Antibody Fv variants against the copper chaperone CopZ

The target was CopZ from Actinomycetes: MAEKVTLKVLGMDCTGCEQRLGTALRRLEGVSEATADHVTGDLTLRYDPAITTRAALIERVQTAGYEVGGGSGK

The starting Fv, with heavy (HC) and light (LC) chains each numbered sequentially: VH: EVQLVQSGAEVKKPGSSVKVSCKASGYTFTGGYMHWVRQAPGQGLEWIGEIDIVEGDTKYNQKFKDRATLTVDKSTSTAYMELSSLRSEDTAVYYCARMILLERGLVIAVWGQGTLVTVSS VL: DIQMTQSPSSVSASVGDRVTITCKASQSVGKQVAWYQQKPGKSPKLLIYKVGFLASGVPSRFSDSGSGTDFTLTISSLQPEDFATYFCQQYWTISWTFGGGTKVEIK

Co-folded model of the target and the binder:
């Protein structure tokens, strides 16, 4: 069963940023949708929780050089 | 501190290929993007492309997409740029450059020393 | 691709002078502009990014301004070590583009 999550991404201020993040997250096994919006800072992901986890998604954002914000946890 | 050390200067004939290496000194590749930029003598800077160090995904300047190939070898912390079908106008210094997350976003802050590639008949 | 038109191509100035370099983008790049200094035989060095943010160790005599399409780099009081070529760069799109460069010669 696919799950949807929206992550707030810090430092995503350009259209190139959207393309980098979208490509990086769609390459992860279990991710069927990855859409980034530089205006809102939102990264919307659809993933299979039997294959991957929210923590793995966040880690991939971090290894792409971005931070996951923000006001709610860190 | 991150340093990028590139391979030495090359002299090539038209029609051949060149492969420039860029080794990250002081740590192992764990993430981010490596960019390649060139500068012809007396000219400005021209972006060639980028590679995602984690997955190897590439994006190219349209001008180079049919001739340039970017790769990484994570085991040696080395990125490579190969340019084929060389012409005299490809004579340039080739730089690798790494995107770094600074306080206000990702930007190029670390450059290799450059590799001069001379294409002459 | 977004073109970055940089002017002037060169300037000859004295120590202590104010030097201003401009870049115009062919379409909006927000504030995603970086300025680089390059000395002969050396790789580019980041000076300023995202308009107003100086890279570590960059002297305060360097500043920039702009948003959208029109950007300027200012050296408020030129020093002998500022002899170099300067480039603007947009990093709004994935296909990066640079200005043509401005060679600053100290007389």
């Amino acid at each position: 069963m696919a799950e949807k999550v929206t992550l707030k991404v810090l430092g995503m201020d350009c259209t190139g940023c959207e393309q980098r993040l979208g490509t990086a997250l769609r390459r992860l096994e279990g991710v069927s949708e990855a859409t980034a919006d530089h205006v809102t800072g939102d990264l919307t992901l659809r993933y299979d929780p039997a294959i991957t986890t929210r923590a793995a998604l966040i880690e991939r954002v971090q290894t792409a050089g971005y931070e996951v914000g923000g006001g709610s946890g860190k | 501190e991150v340093q990028l050390v590139q391979s030495g200067a090359e002299v090539k004939k038209p029609g051949s290929s060149v492969k420039v290496s860029c080794k990250a000194s002081g740590y192992t590749f764990t993430g981010g993007y490596m960019h390649w930029v060139r500068q012809a003598p007396g000219q400005g800077l021209e972006w060639i492309g980028e590679i995602d160090i984690v997955e190897g995904d590439t994006k190219y300047n349209q001008k180079f997409k049919d001739r340039a190939t970017l790769t990484v070898d994570k085991s040696t912390s080395t990125a490579y740029m190969e340019l084929s079908s060389l012409r005299s106008e490809d004579t340039a210094v080739y730089y690798c450059a790494r995107m770094i997350l600074l306080e206000r976003g990702l930007v190029i802050a670390v450059w290799g020393q450059g590799t001069l590639v001379t294409v002459s008949s | 691709d977004i073109q970055m038109t940089q002017s002037p191509s060169s300037v000859s100035a004295s120590v202590g002078d104010r030097v201003t370099i401009t870049c115009k983008a062919s379409q909006s790049v927000g504030k995603q502009v970086a300025w680089y200094q390059q000395k002969p035989g050396k790789s580019p060095k980041l000076l300023i990014y995202k308009v107003g943010f100086l890279a570590s160790g960059v002297p305060s005599r360097f500043s920039d301004s702009g948003s959208g399409t029109d950007f300027t780099l200012t050296i408020s009081s030129l020093q002998p070590e500022d002899f170099a070529t300067y480039f603007c760069q947009q990093y709004w799109t994935i296909s990066w583009t640079f200005g043509g460069g401005t060679k600053v010669e100290i007389k």

All structures and binding effects were computed rather than measured, and could be mistaken.

The first variant combined HC D52E and HC L106V, and its predicted binding was better than that of the starting design. HC E52 kept the salt bridge to CopZ R60 on a longer side chain. HC L106 had rested against CopZ G65 and Y66, and the smaller valine retained Y66. Elsewhere, HC K59 lost its hydrogen bond to CopZ T23 and HC L101 lost contact with CopZ G65. These contacts did not explain the gain. The pair became the baseline.

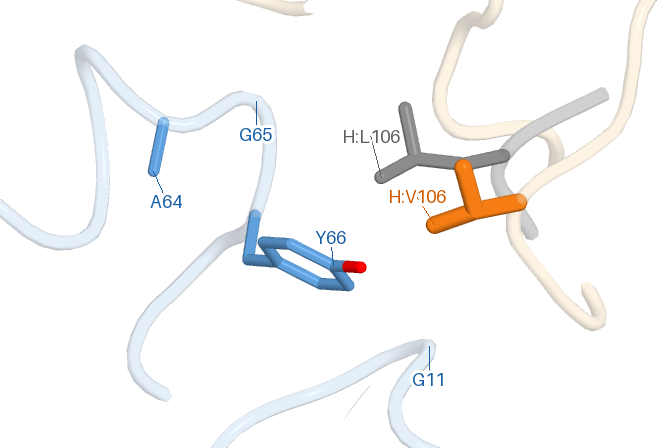
HC L106V near CopZ G11, A64, G65 and Y66, with the old side chain gray, the new one orange and target residues blue. Here and below, any dashes link polar atoms that lie close in one sampled model; the description keeps to bonds found in a majority of the models.

The LC Q32A substitution was predicted to enhance affinity. The glutamine had lain against CopZ D13 and hydrogen-bonded to its backbone, whereas alanine only grazed D13 and C14. HC Y33, E55 and M99 also gave up interactions with CopZ R20 or R27. A gain despite these losses suggested that this target loop preferred room to close contact. LC A32 was carried forward.

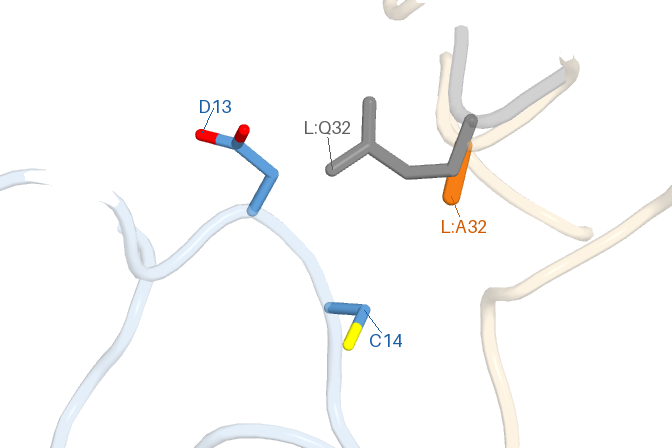
LC Q32A beside CopZ D13 and C14.

For LC Y91F with LC W92V, the binding prediction was a loss. LC 91 stayed at the fringe of the interface. LC W92 had covered CopZ C14, T15 and H38, and valine gave up that packing while keeping the backbone hydrogen bonds to T15 and G16. Losing the large ring was the likelier cause. New contacts from HC V54 to CopZ T63 and LC Y49 to CopZ D13 did not compensate, and the baseline stood.

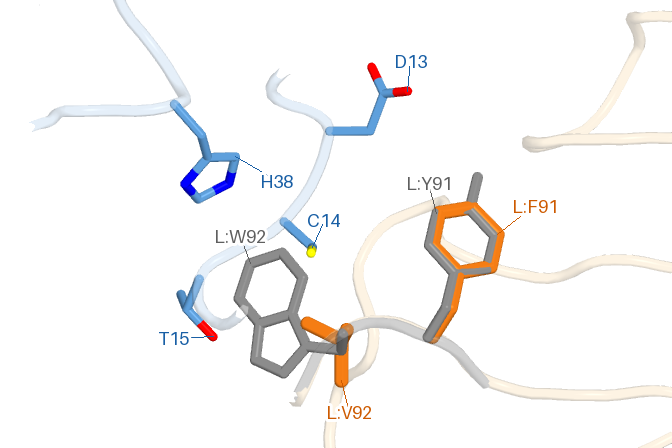
LC W92V and Y91F with CopZ D13, C14, T15 and H38.

After HC G32N and HC E50Y, predicted binding was far worse than the baseline's. HC G32 had made a backbone-to-backbone hydrogen bond with CopZ T63, and HC E50 a salt bridge with CopZ R20. The variant could not be placed reliably, so its contacts were unknown. Tyrosine removed the charge facing R20, and asparagine may have crowded a close backbone approach. Neither was kept.

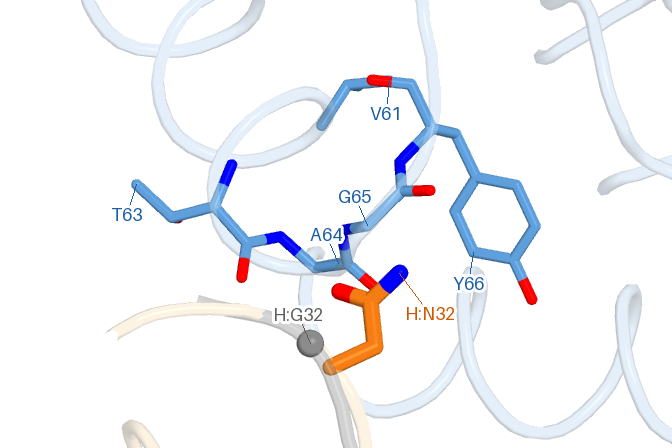
HC G32N laid onto the earlier design's pose, near CopZ V61, T63, A64, G65 and Y66.

Together, HC Y33E and HC E50W greatly reduced modelled affinity and were dropped. Both positions still lay against CopZ R20, but the salt bridge moved from HC 50 to HC 33, effectively swapping the acid and the aromatic ring. The arginine seemed to need these partners in a particular arrangement, though the bulk of tryptophan could also have been responsible.

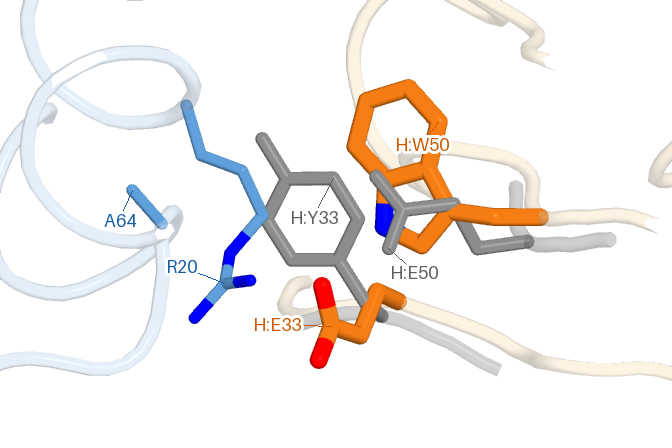
HC Y33E and E50W with CopZ R20 and A64.

The prediction for LC Y91S with LC W92Y was a large loss of binding, and the baseline was retained. LC Y92 preserved the tryptophan's packing and backbone bonds and added a hydrogen bond to CopZ H38. LC S91, like the tyrosine before it, only brushed CopZ C14. The contacts did not account for the loss, although removing the ring at LC 91 may have left the antibody loop less well supported.

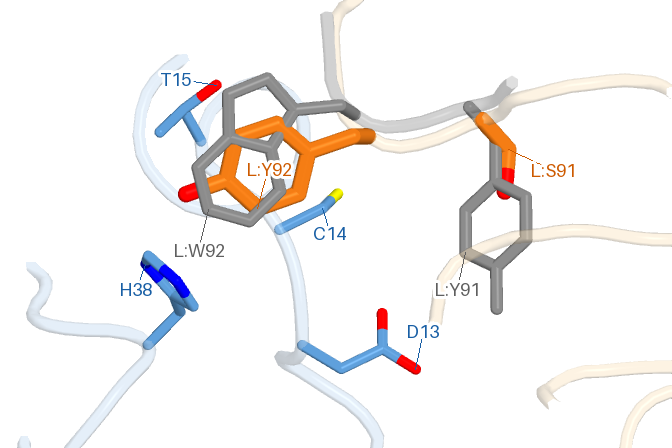
LC W92Y and Y91S with CopZ D13, C14, T15 and H38.

With HC V54W and LC W96M, computed binding was better than the baseline's. HC V54 had contacted CopZ R60, and tryptophan extended across both R60 and T63, while LC 96 remained marginal to CopZ R20. HC E55 gained packing and a salt bridge with R60, HC M99 returned to R20, and HC L101 lost CopZ Y66. Fuller coverage of the helix around R60 was a plausible reason, but neither change was tested alone. Both entered the baseline.

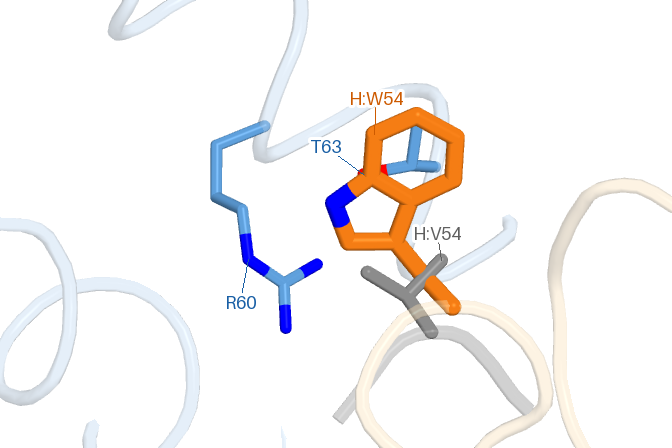
HC V54W beside CopZ R60 and T63.

The HC E103W and LC I94L substitutions sharply reduced predicted affinity and were not kept. HC 103 had no lasting target contact in either form, and LC L94 met CopZ G16, Q19 and R20 as isoleucine had. However, HC M99 came away from R20, and HC V106 from CopZ G11 and Y66. Either a bulky residue in the HC CDR3 loop or altered branching at LC 94 might have shifted the fit.

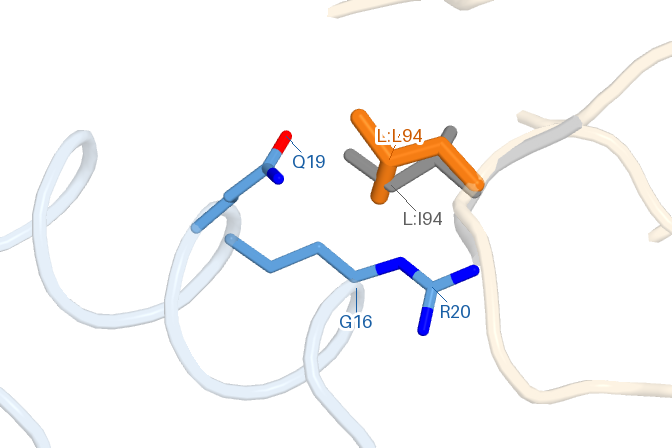
LC I94L against CopZ G16, Q19 and R20.

For HC E103D with HC R104Y, the binding prediction was no change, and the baseline stayed. HC 103 still lacked a stable target contact, and tyrosine at HC 104 only skimmed CopZ D13, as arginine had. The arginine's positive charge apparently contributed little, despite the nearby acid.

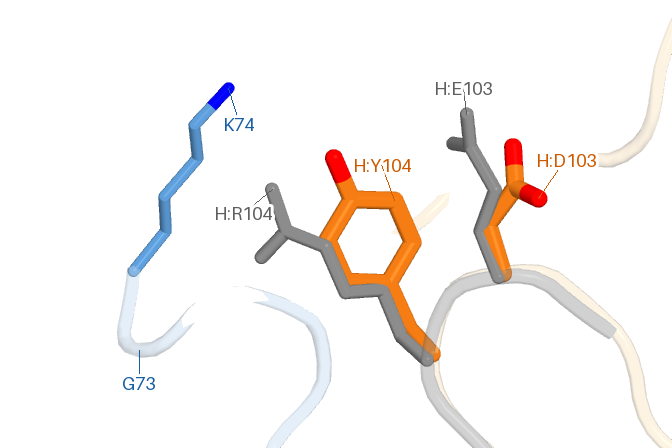
HC R104Y and E103D, shown with CopZ G73 and K74.

Predicted binding after HC V106I and LC W92F was on par with the baseline's, so neither was adopted. HC I106 kept the valine's contact with CopZ Y66 but not G11, and HC L101 regained Y66. LC F92 reproduced the tryptophan's packing against CopZ C14, T15 and H38, along with its backbone bonds. A smaller aromatic ring thus appeared able to cover a patch that valine could not.

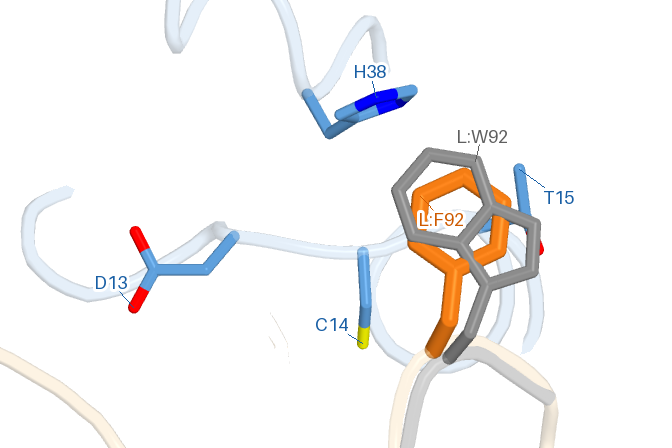
LC W92F with CopZ D13, C14, T15 and H38.

Pairing HC E52Y with HC E103Q reduced computed affinity, and the pair was set aside. The tyrosine exchanged the salt bridge with CopZ R60 for packing against A24, T63 and A64 and a hydrogen bond to T63. HC W54 also lost R60, while HC 103 remained without a steady partner. Charge pairing with R60 was probably worth more than the added neutral contacts.

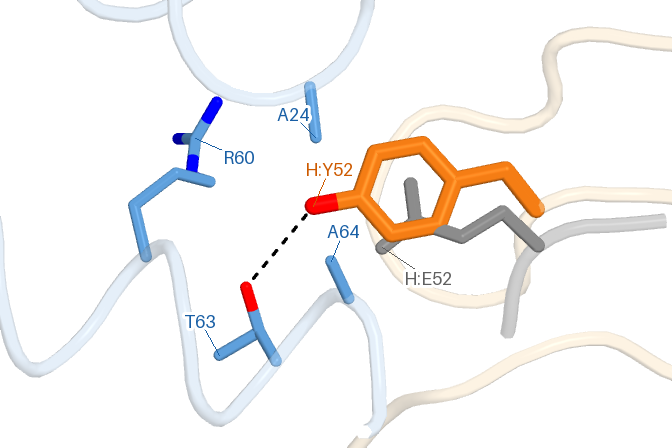
HC E52Y among CopZ A24, R60, T63 and A64.

The prediction for HC T30Q was no change in binding. Threonine and glutamine each made only glancing contact with CopZ T63, consistent with a rim position where either polar residue would serve. The baseline kept threonine.

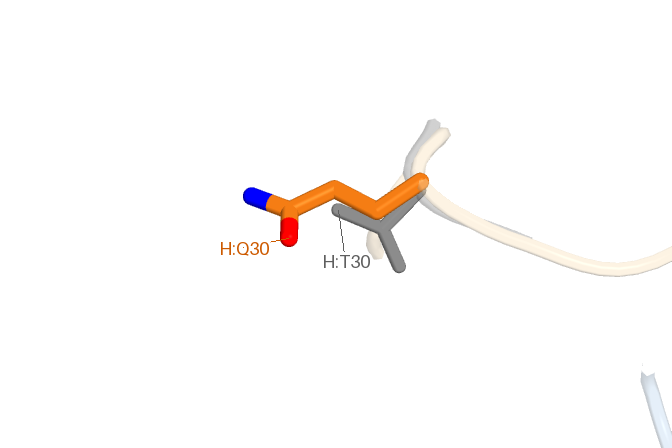
HC T30Q, with no CopZ residue close enough to be drawn.

After HC D57H and HC L102D, modelled binding was worse than the baseline's. HC H57 lay against CopZ T23 and R27 but lacked the aspartate's salt bridge to R27. HC 102 made no consistent target contact before or after. Among other shifts, packing was lost between HC E55 and CopZ R60, HC V106 and CopZ G11, and LC K50 and CopZ D13. The missing charge pair was a likely cause, though HC D102 could have disturbed its own loop. Both were discarded.

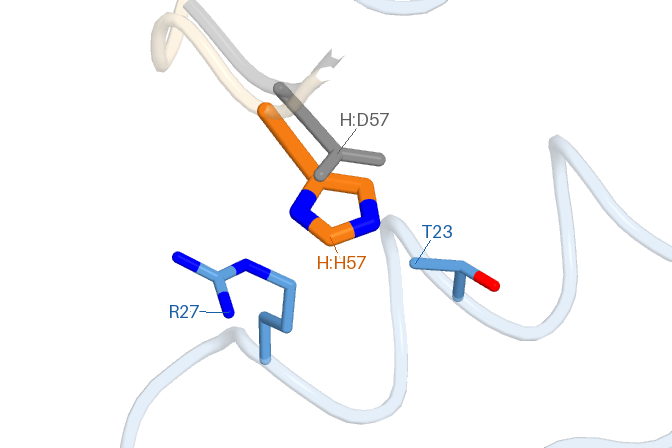
HC D57H beside CopZ T23 and R27.

The HC L101Q substitution was neutral for predicted affinity and was not carried forward. Glutamine kept the leucine's contact with CopZ E67 and added a hydrogen bond to its backbone. That bond may only have repaid the cost of taking the amide out of water.

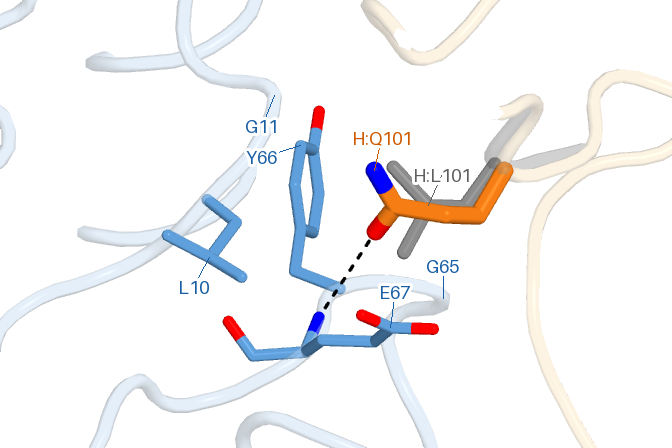
HC L101Q near CopZ L10, G11, G65, Y66 and E67.

For LC A32L, the binding prediction was a loss, so alanine stayed. Leucine pressed against CopZ D13 and C14, which alanine had scarcely reached. Both polar glutamine and nonpolar leucine therefore ranked below alanine, pointing to size as the constraint beside this loop.

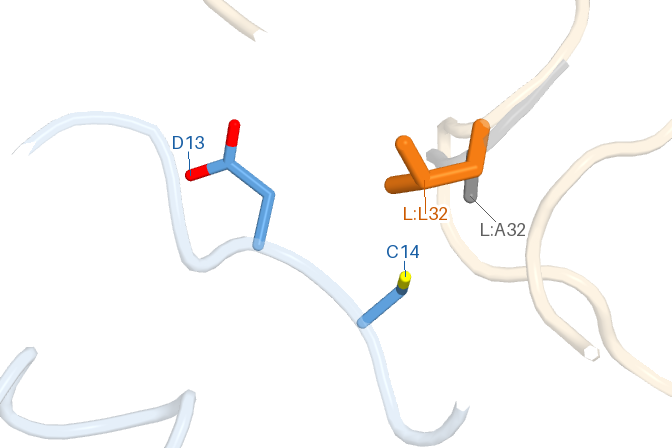
LC A32L beside CopZ D13 and C14.

With HC G31T and HC E50R, predicted binding was far worse than the baseline's, and neither was kept. HC G31 had only brushed CopZ T63, whereas HC E50 had paired with CopZ R20. No dependable bound structure emerged for the variant. Repulsion between the new arginine and R20 was a reasonable inference, though an effect of replacing the glycine could not be excluded.

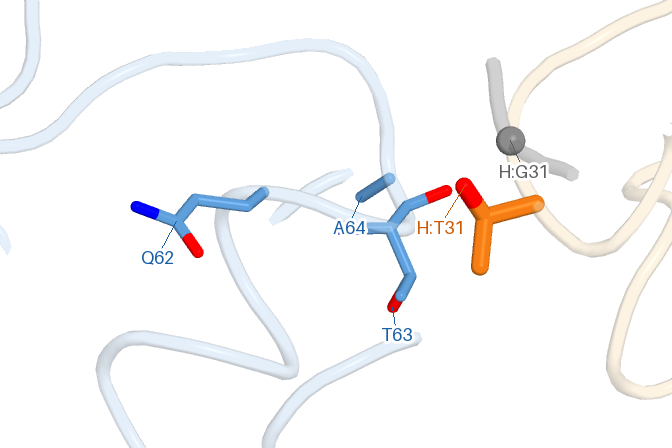
HC G31T laid onto the earlier design's pose, near CopZ Q62, T63 and A64.

The best design carried HC D52E, V54W and L106V with LC Q32A and W96M. Its predicted binding was far better than the starting design's, and its interface was modelled with confidence.

Its sequence was: VH: EVQLVQSGAEVKKPGSSVKVSCKASGYTFTGGYMHWVRQAPGQGLEWIGEIEIWEGDTKYNQKFKDRATLTVDKSTSTAYMELSSLRSEDTAVYYCARMILLERGVVIAVWGQGTLVTVSS VL: DIQMTQSPSSVSASVGDRVTITCKASQSVGKAVAWYQQKPGKSPKLLIYKVGFLASGVPSRFSDSGSGTDFTLTISSLQPEDFATYFCQQYWTISMTFGGGTKVEIK

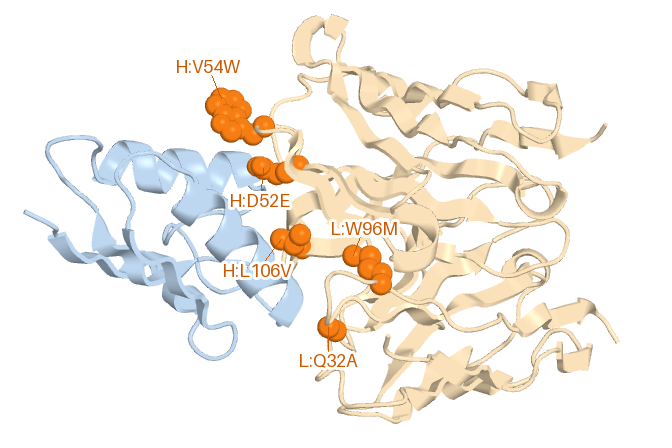
The final complex, with CopZ pale blue, the Fv pale orange and side chains that differ from the start as orange spheres.

Overall, the predictions favored acids facing the arginines on the CopZ helices: HC E50 for R20, HC D57 for R27, and HC E52 and E55 for R60. Aromatic and nonpolar side chains accompanied them, with HC Y33, HC M99 and LC I94 around R20 and HC W54 over R60 and T63. Glycine at HC 32 supplied a backbone bond to CopZ T63. Along the target's loops, the predictions favored tryptophan or phenylalanine at LC 92 for C14, T15 and H38, a small residue at LC 32, and valine or isoleucine at HC 106 for Y66, with LC K50 paired to D13.

The clearest thing to avoid was bulk at LC 32. Every variant that removed the acid at HC 50, 52 or 57, or the ring at LC 91 or 92, also lost predicted affinity, although each carried a second change. Preserving these charge pairs and rings appeared to matter more than adding contacts or hydrogen bonds.